Designing a minibinder for deoxycytidylate deaminase

An aspartate juts from the first helix of the target, deoxycytidylate deaminase, offering its charged oxygens between a proline-bearing loop and a cluster of leucines. The binder facing it is a pair of helices, 66 residues in all. Every structure and outcome here is a prediction, with no measured affinity behind it.

Target sequence: MLKWHLRFLDLADHVAQWSKDPSTKVGCVLVNDDRQVVGMGYNGFPRGVEDGADRYADRSIKYPMVVHAEANAILNAVGTTRGTIAYVTHHPCADCMGLLIQAGIRSIITHRPDEGLAARFCDSFAITKTMGTESGVPVTFLEDLLDG

Starting binder: DPEYRRRYRQIRRQLRRYRRLLAYYGRLLRSGGGSDVEVRAEYAQYRWYVRRALRRLRIYRRAIRQ

Backbone model:
Amino acid sequence: MLKWHLRFLDLADHVAQWSKDPSTKVGCVLVNDDRQVVGMGYNGFPRGVEDGADRYADRSIKYPMVVHAEANAILNAVGTTRGTIAYVTHHPCADCMGLLIQAGIRSIITHRPDEGLAARFCDSFAITKTMGTESGVPVTFLEDLLDG
Amino acid sequence: DPEYRRRYRQIRRQLRRYRRLLAYYGRLLRSGGGSDVEVRAEYAQYRWYVRRALRRLRIYRRAIRQ
Repeated sequence: MLKWHLRFLDLADHVAQWSKDPSTKVGCVLVNDDRQVVGMGYNGFPRGVEDGADRYADRSIKYPMVVHAEANAILNAVGTTRGTIAYVTHHPCADCMGLLIQAGIRSIITHRPDEGLAARFCDSFAITKTMGTESGVPVTFLEDLLDG
Repeated sequence: DPEYRRRYRQIRRQLRRYRRLLAYYGRLLRSGGGSDVEVRAEYAQYRWYVRRALRRLRIYRRAIRQ
């Protein structure tokens, strides 16, 4: 399993590179039991919305315009998302965790946030963990799987 | 696993390339060349690529040691 988790999280990292946000690049891939990618997404403005550097530099415009990678992966999916594993490059916030649970995601593999990110978003990440525990949808850090 | 070693080497090559571009855009910012917004965006992007590459190297190094 570790080899495949590395492969799919690497793929999510690659998808993240497609984001036009120069400082915040998130990728998400949804994978079923047959190791098929049924959906993928990165953070960005909706299709047809102008996505120039000026808008990404202005938080008052960027934050309301951006669609998160997790949401895009679910919305872009072909076939069912139920029972899939979500490989997400960044710890999901509570809002995105709700979407993942409602989409029927079975489990989430992600990277552990660094100390700065964890401090800034500790409340949202704590809520995400609570939702995961209560829904039976675990959030697992790839870094914890390397301890063996 | 030879796949982990191969990926590790590939990431090292990418990191060297990204560091050169990050240094280039850093110099451009200091010289005032190009559009401030676009140059800042390119600099931030290559900074992100460097940080991502460093994280992936740590992961694959640990995976190789298993």

Each design mutates the incumbent, the best binder so far, and its mutations carry forward only if it ranks higher.

What do E3P, R55F and A63V do? Binder Glu3 and Arg55 form salt bridges with target Arg7 and Asp13, respectively, while Ala63 grazes the target's leucines. Predicted affinity falls, and no reliable pose emerges. Losing the charge pairs is a plausible cause.

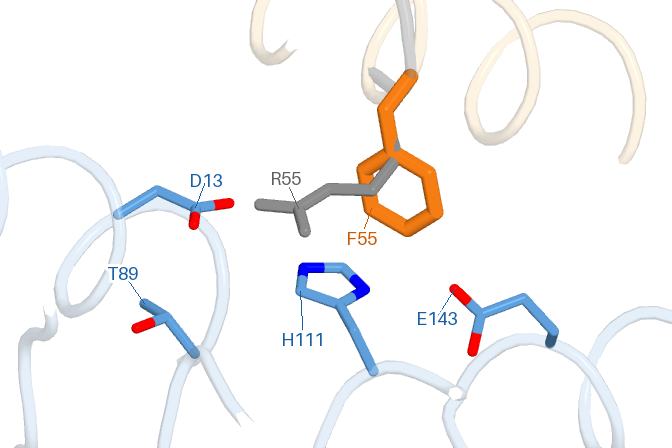
R55F, laid onto the earlier pose near target Asp13 and His111, with the old side chain gray, the new one orange and target residues blue. In every panel, a dashed line is a polar contact in that particular model; the text follows the consensus of the predictions, so the two can differ.

How do V37K and R52Y fare, given that Val37 rests on target Ala53 and Asp54, and Arg52 on target Asp13 and Gln17? The design ranks lower. The model cannot place it with confidence, and either mutation could be responsible.

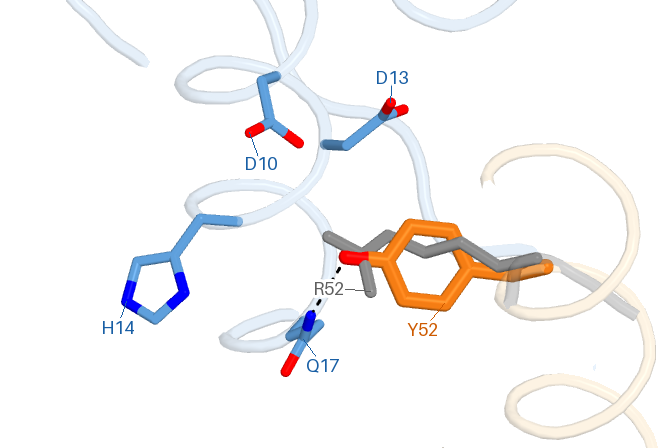
R52Y near target Asp13 and Gln17.

What if E3Q neutralizes the partner of target Arg7, while Y49N removes a ring lying against target Gln17 and Lys25? Predicted affinity falls sharply, leaving the pose uncertain. The amides may be poor substitutes for a charge, a broad ring or both.

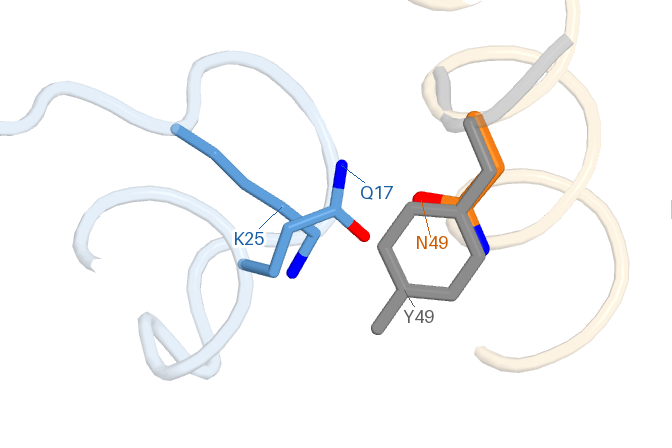
Y49N beside target Gln17 and Lys25.

Can the hydrophobic mutations E3L and Q66I replace a salt bridge to target Arg7 and a hydrogen bond to the backbone of target Leu146? By the model, this design is far less likely to bind. It has no dependable pose, but neither new side chain could make those polar bonds.

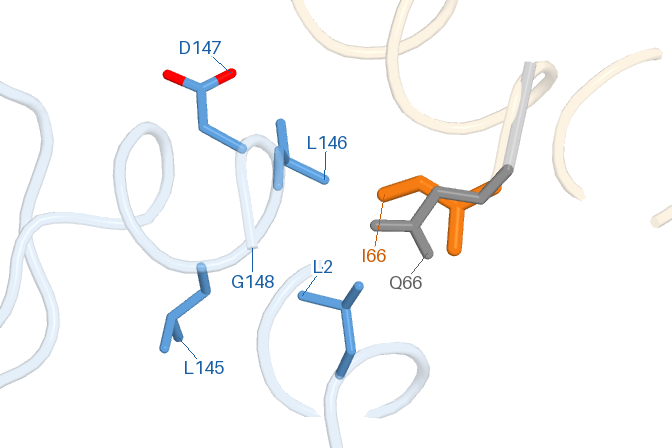
Q66I near target Leu2, Leu145 and Leu146.

What follows from D1S and R52K, where Asp1 pairs with target Lys3 and Arg52 lies against target Asp13 and Gln17? They are predicted to impair binding, and the binder's placement becomes unclear. Lysine preserves the charge at 52, so the lost acid or arginine's shape may matter.

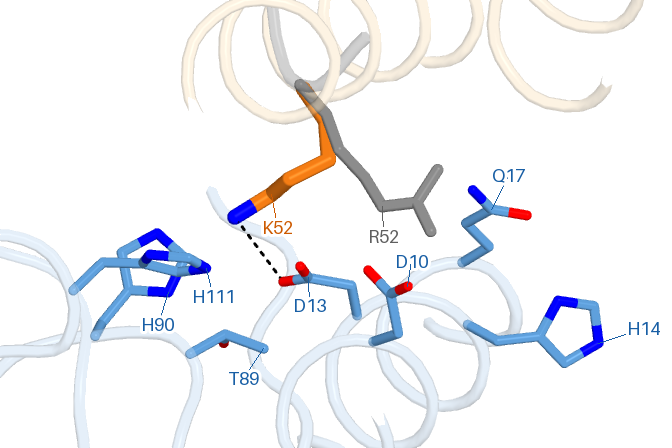
R52K near target Asp10, Asp13 and Gln17.

Trp48 covers target Ala16 and Lys25, and Tyr49 meets target Gln17 and Lys25, so what comes of W48F and Y49L? Predicted affinity falls, with no trustworthy pose. The smaller side chains may cover this patch less well.

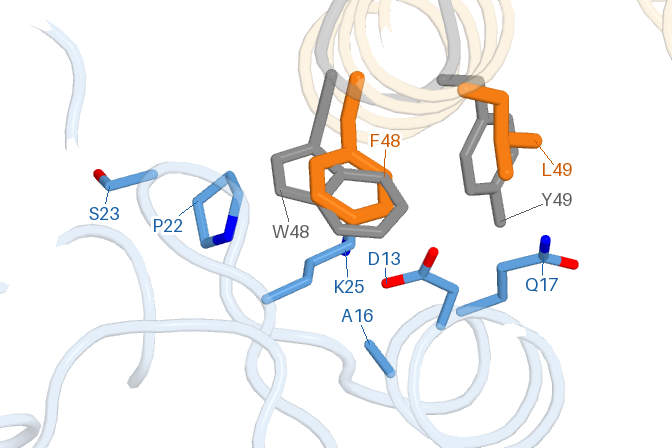
W48F and Y49L with target Ala16, Gln17 and Lys25.

Where do V37I, E38Q and R62F lead? Val37 touches target Ala53 and Asp54, Glu38 grazes that alanine, and Arg62 engages target Leu146, Asp147 and the Glu143 backbone. The ranking is about level, so the incumbent stays. Ile37 meets target Asp54 and Ala57, Phe62 rests on target Leu146 and Asp147, and Tyr60 gains target Leu6. This packing may offset the lost polar bonds.

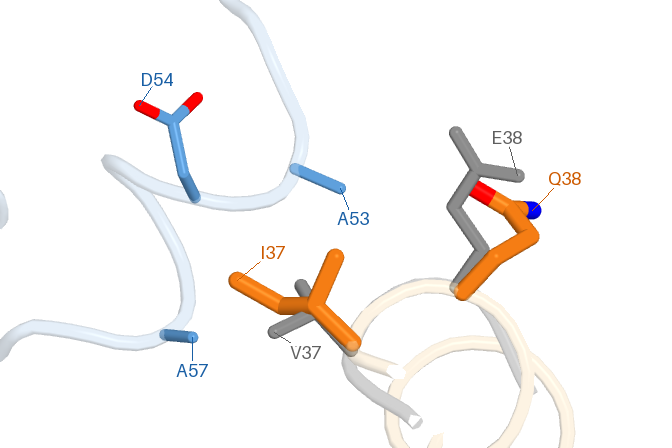
V37I and E38Q with target Ala53, Asp54 and Ala57.

What about R6A, at a position without steady target contact, together with Y49H, against target Gln17 and Lys25? Predicted affinity rises, making this the incumbent. His49 keeps only target Gln17, and Ala6 remains uninvolved. A compact polar ring may suit the glutamine, though the contacts do not explain the gain.

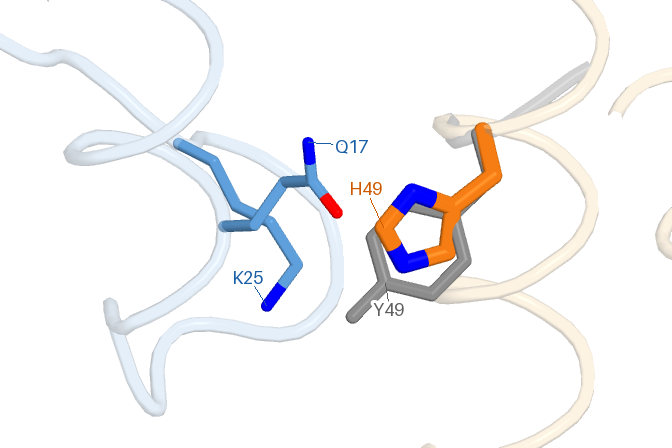
Y49H beside target Gln17 and Lys25.

How do A44E, R56H and Y60N compare, when Ala44 sits on target Pro22, and Arg56 and Tyr60 both bond to target Asp10? The design ranks far lower and lacks a convincing pose. Glutamate may crowd the proline, and the shorter replacements may not reach the aspartate.

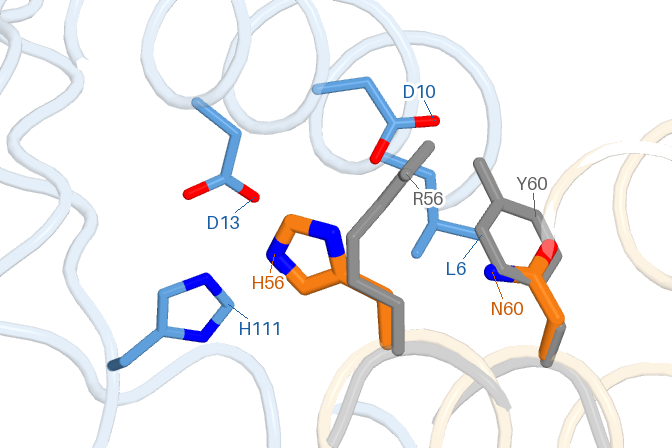
R56H and Y60N, laid onto the earlier pose near target Leu6, Asp10 and Asp13.

Do R7K and R55K matter, given that these binder arginines pair with target Asp10 and Asp13, respectively? Predicted affinity holds roughly steady, and neither mutation is kept. Binder Lys7 only brushes target Asp10, while Lys55 stays on target His111 and bonds to target Glu143 and the Arg112 backbone. New partners may compensate for old ones.

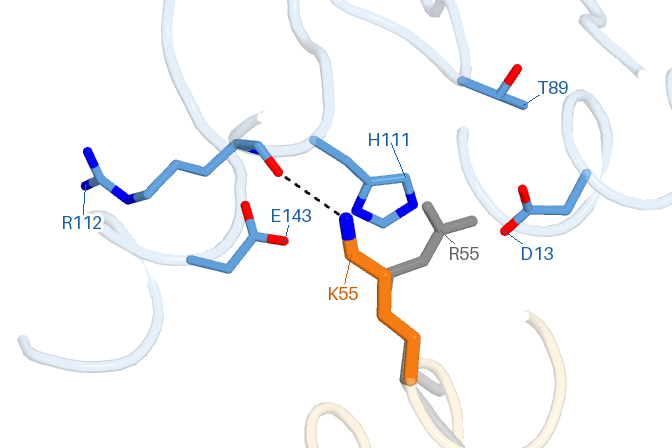
R55K among target Asp13, His111, Arg112 and Glu143.

What is the effect of Q45N and R56Q, where Gln45 hydrogen-bonds to target Pro22 and Lys25, and Arg56 forms a salt bridge with target Asp10? Predicted affinity rises greatly, and this design becomes the incumbent. Asn45 retains the backbone bond to the proline and the bond to the lysine, Gln56 hydrogen-bonds to the aspartate, and Arg52 slips off target Asp13. Shorter side chains may be easier to fix in place, or removing a charge may ease repulsion among the binder's arginines. Neither mutation can be credited alone.

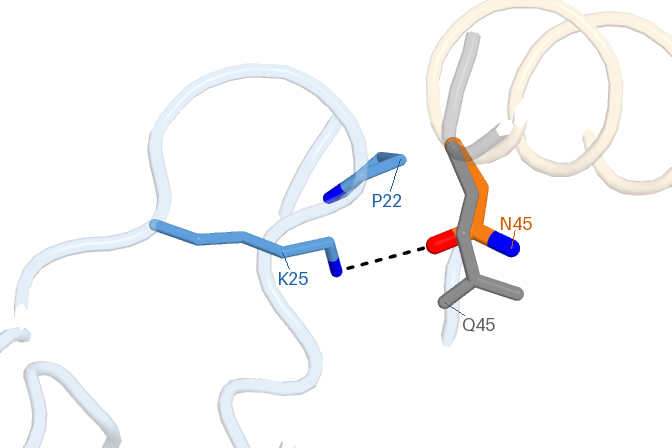
Q45N with target Pro22 and Lys25.

Binder Arg7 pairs with target Asp10, His49 rests on target Gln17, and Gln66 now just skims target Leu146, so what do R7N, H49T and Q66H bring? They are predicted to impair binding severely, and the pose is unresolved. Loss of the salt bridge or the ring could account for it.

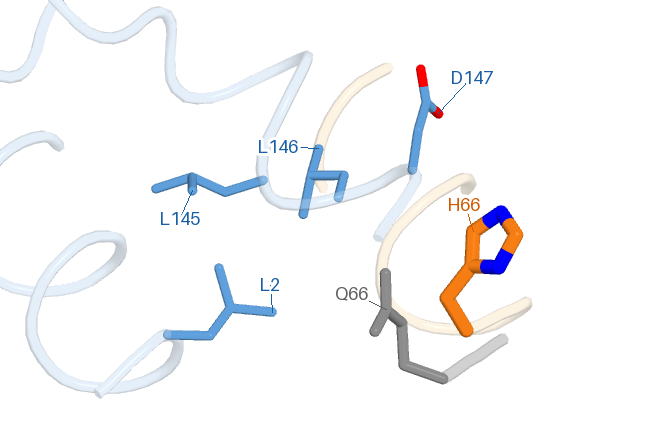
Q66H near target Leu2 and Leu146.

What results from G26A, R52T and Q66R? Gly26 has no lasting target contact, Arg52 grazes target Asp13 and Gln17, and Gln66 skims target Leu146. The design ranks higher and takes over as incumbent. Arg66 lies against target Leu2 and Leu146 and hydrogen-bonds to the backbone of target Leu145 and Leu146. Its length and hydrogen-bond donors plausibly suit this helix end, although Ala26 and Thr52, both without steady contacts, could help indirectly.

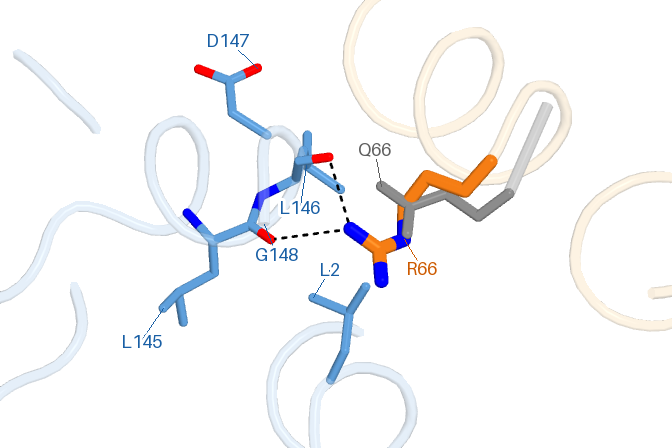
Q66R with target Leu2, Leu145 and Leu146.

What happens with L22R, outside the interface, and Y60F, which removes the hydroxyl bonded to target Asp10? Binding becomes less likely, by the model. Phe60 still touches the aspartate, but Gln56 also loses its bond to it, suggesting that the hydroxyl helps organize this spot.

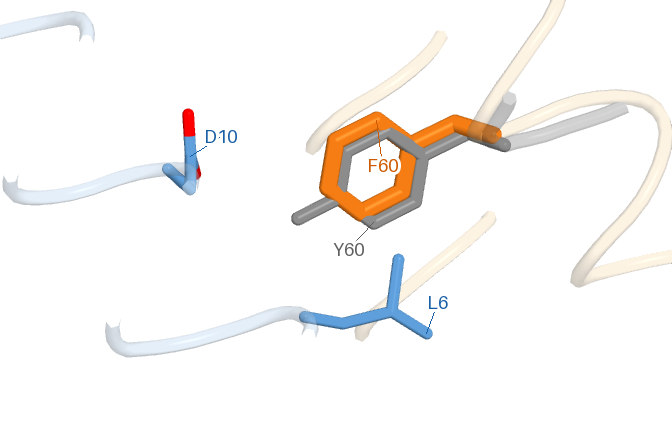
Y60F near target Leu6 and Asp10.

How do D1Y and A44F perform, replacing the partner of target Lys3 and an alanine against target Pro22 and Ser23? Predicted affinity falls steeply. Tyr1 finds no stable partner, Tyr4 leaves target Lys3, and Phe44 keeps only the proline. The binder's first helix may have lost an anchor, and the ring may be too bulky for the target loop.

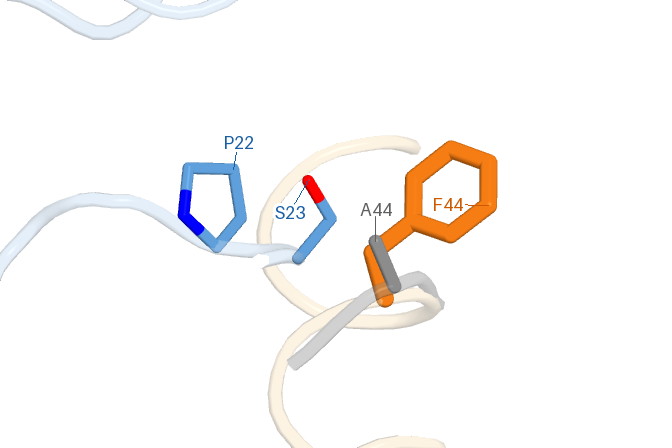
A44F beside target Pro22 and Ser23.

What of E3A, Q56K and R62K, at positions bonded respectively to target Arg7, to target Asp10, and to target Glu143 and Asp147? This design ranks much lower. Lys56 forms a salt bridge with target Asp10, and Lys62 keeps target Asp147 but loses the Glu143 backbone. Ala3 has no steady partner, Asp1 and Tyr4 release target Lys3, and Ala44 leaves target Ser23. Loosening of the binder's first helix may outweigh the new bridge.

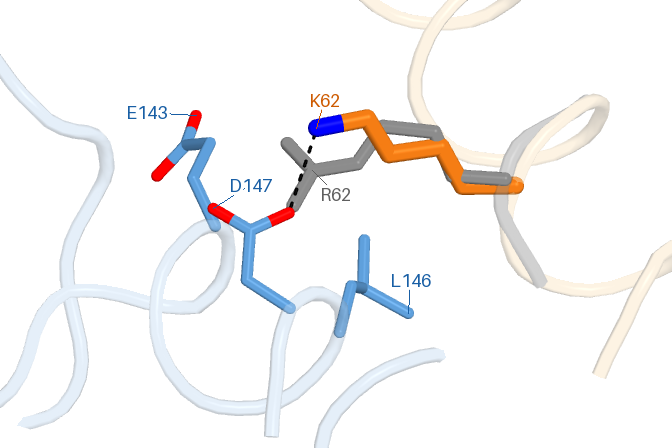
R62K with target Glu143, Leu146 and Asp147.

How does Y60F, at the hydrogen bond to target Asp10, fare alongside S35G, in a binder loop without steady target contact? Predicted affinity falls. Phe60 merely rests on the aspartate, though Glu3 gains a salt bridge to target Lys3. Since Y60F has now lost with different companions, the missing hydroxyl is the likely cause.

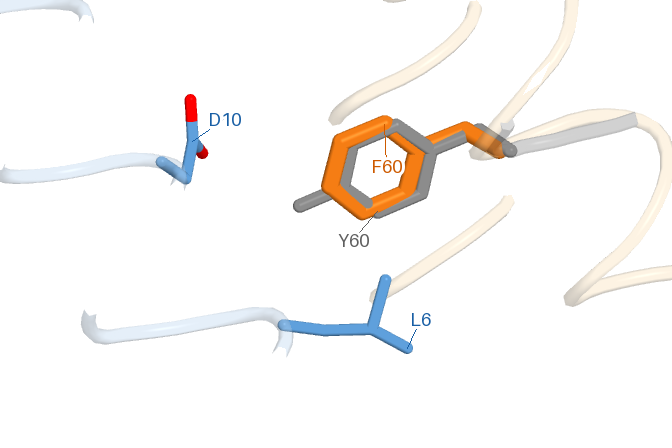
Y60F with target Leu6 and Asp10.

What do N45Y and R66N do, given Asn45's bonds to target Pro22 and Lys25 and Arg66's hold on the target's leucines? They are predicted to impair binding greatly. Tyr45 only leans on the lysine, Ala41 and Ala44 lose target Pro22 and Ser23, respectively, and Asn66 keeps just the backbone bond to target Leu146. Tyrosine may push the binder off the loop, while asparagine seems too short to span the leucines.

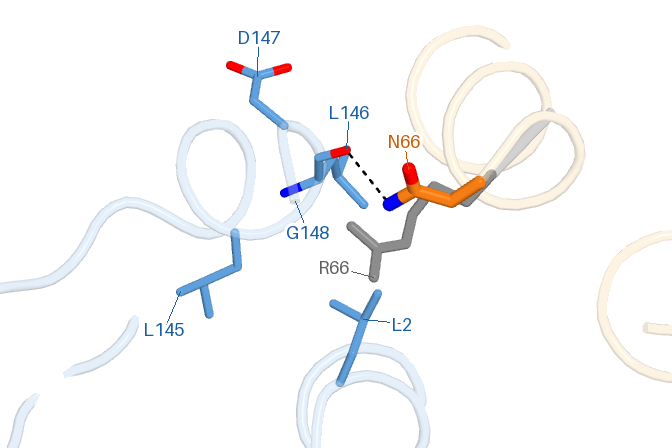
R66N near target Leu2, Leu145 and Leu146.

The best design overall carries R6A, G26A, Q45N, Y49H, R52T, R56Q and Q66R. It ranks far higher than the start and has a confidently predicted interface.

Final binder: DPEYRARYRQIRRQLRRYRRLLAYYARLLRSGGGSDVEVRAEYANYRWHVRTALRQLRIYRRAIRR

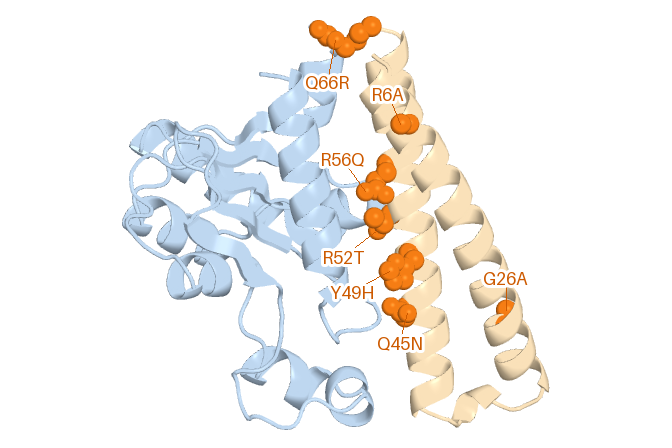
The final complex, with the target pale blue, the binder pale orange and side chains that differ from the start as orange spheres.

The predictions favor surrounding target Asp10 with polar partners: binder Arg7, Gln56 and, on the clearest evidence, the hydroxyl of Tyr60. At the target's Pro22 loop they favor small residues at binder positions 41 and 44 and a compact amide at 45, with Trp48 and the polar ring of His49 against target Gln17. The target's leucines appear to suit hydrophobic Ile59 and a long hydrogen-bond donor such as Arg66, while binder positions 37, 55 and 62 tolerate some change.

Because mutations came in groups, these preferences remain inferences. The predictions argue against removing the binder's acids at 1 and 3, which face target Lys3 and Arg7, adding bulk at 44 or 45, and giving up the ring at 49 or the hydroxyl at 60.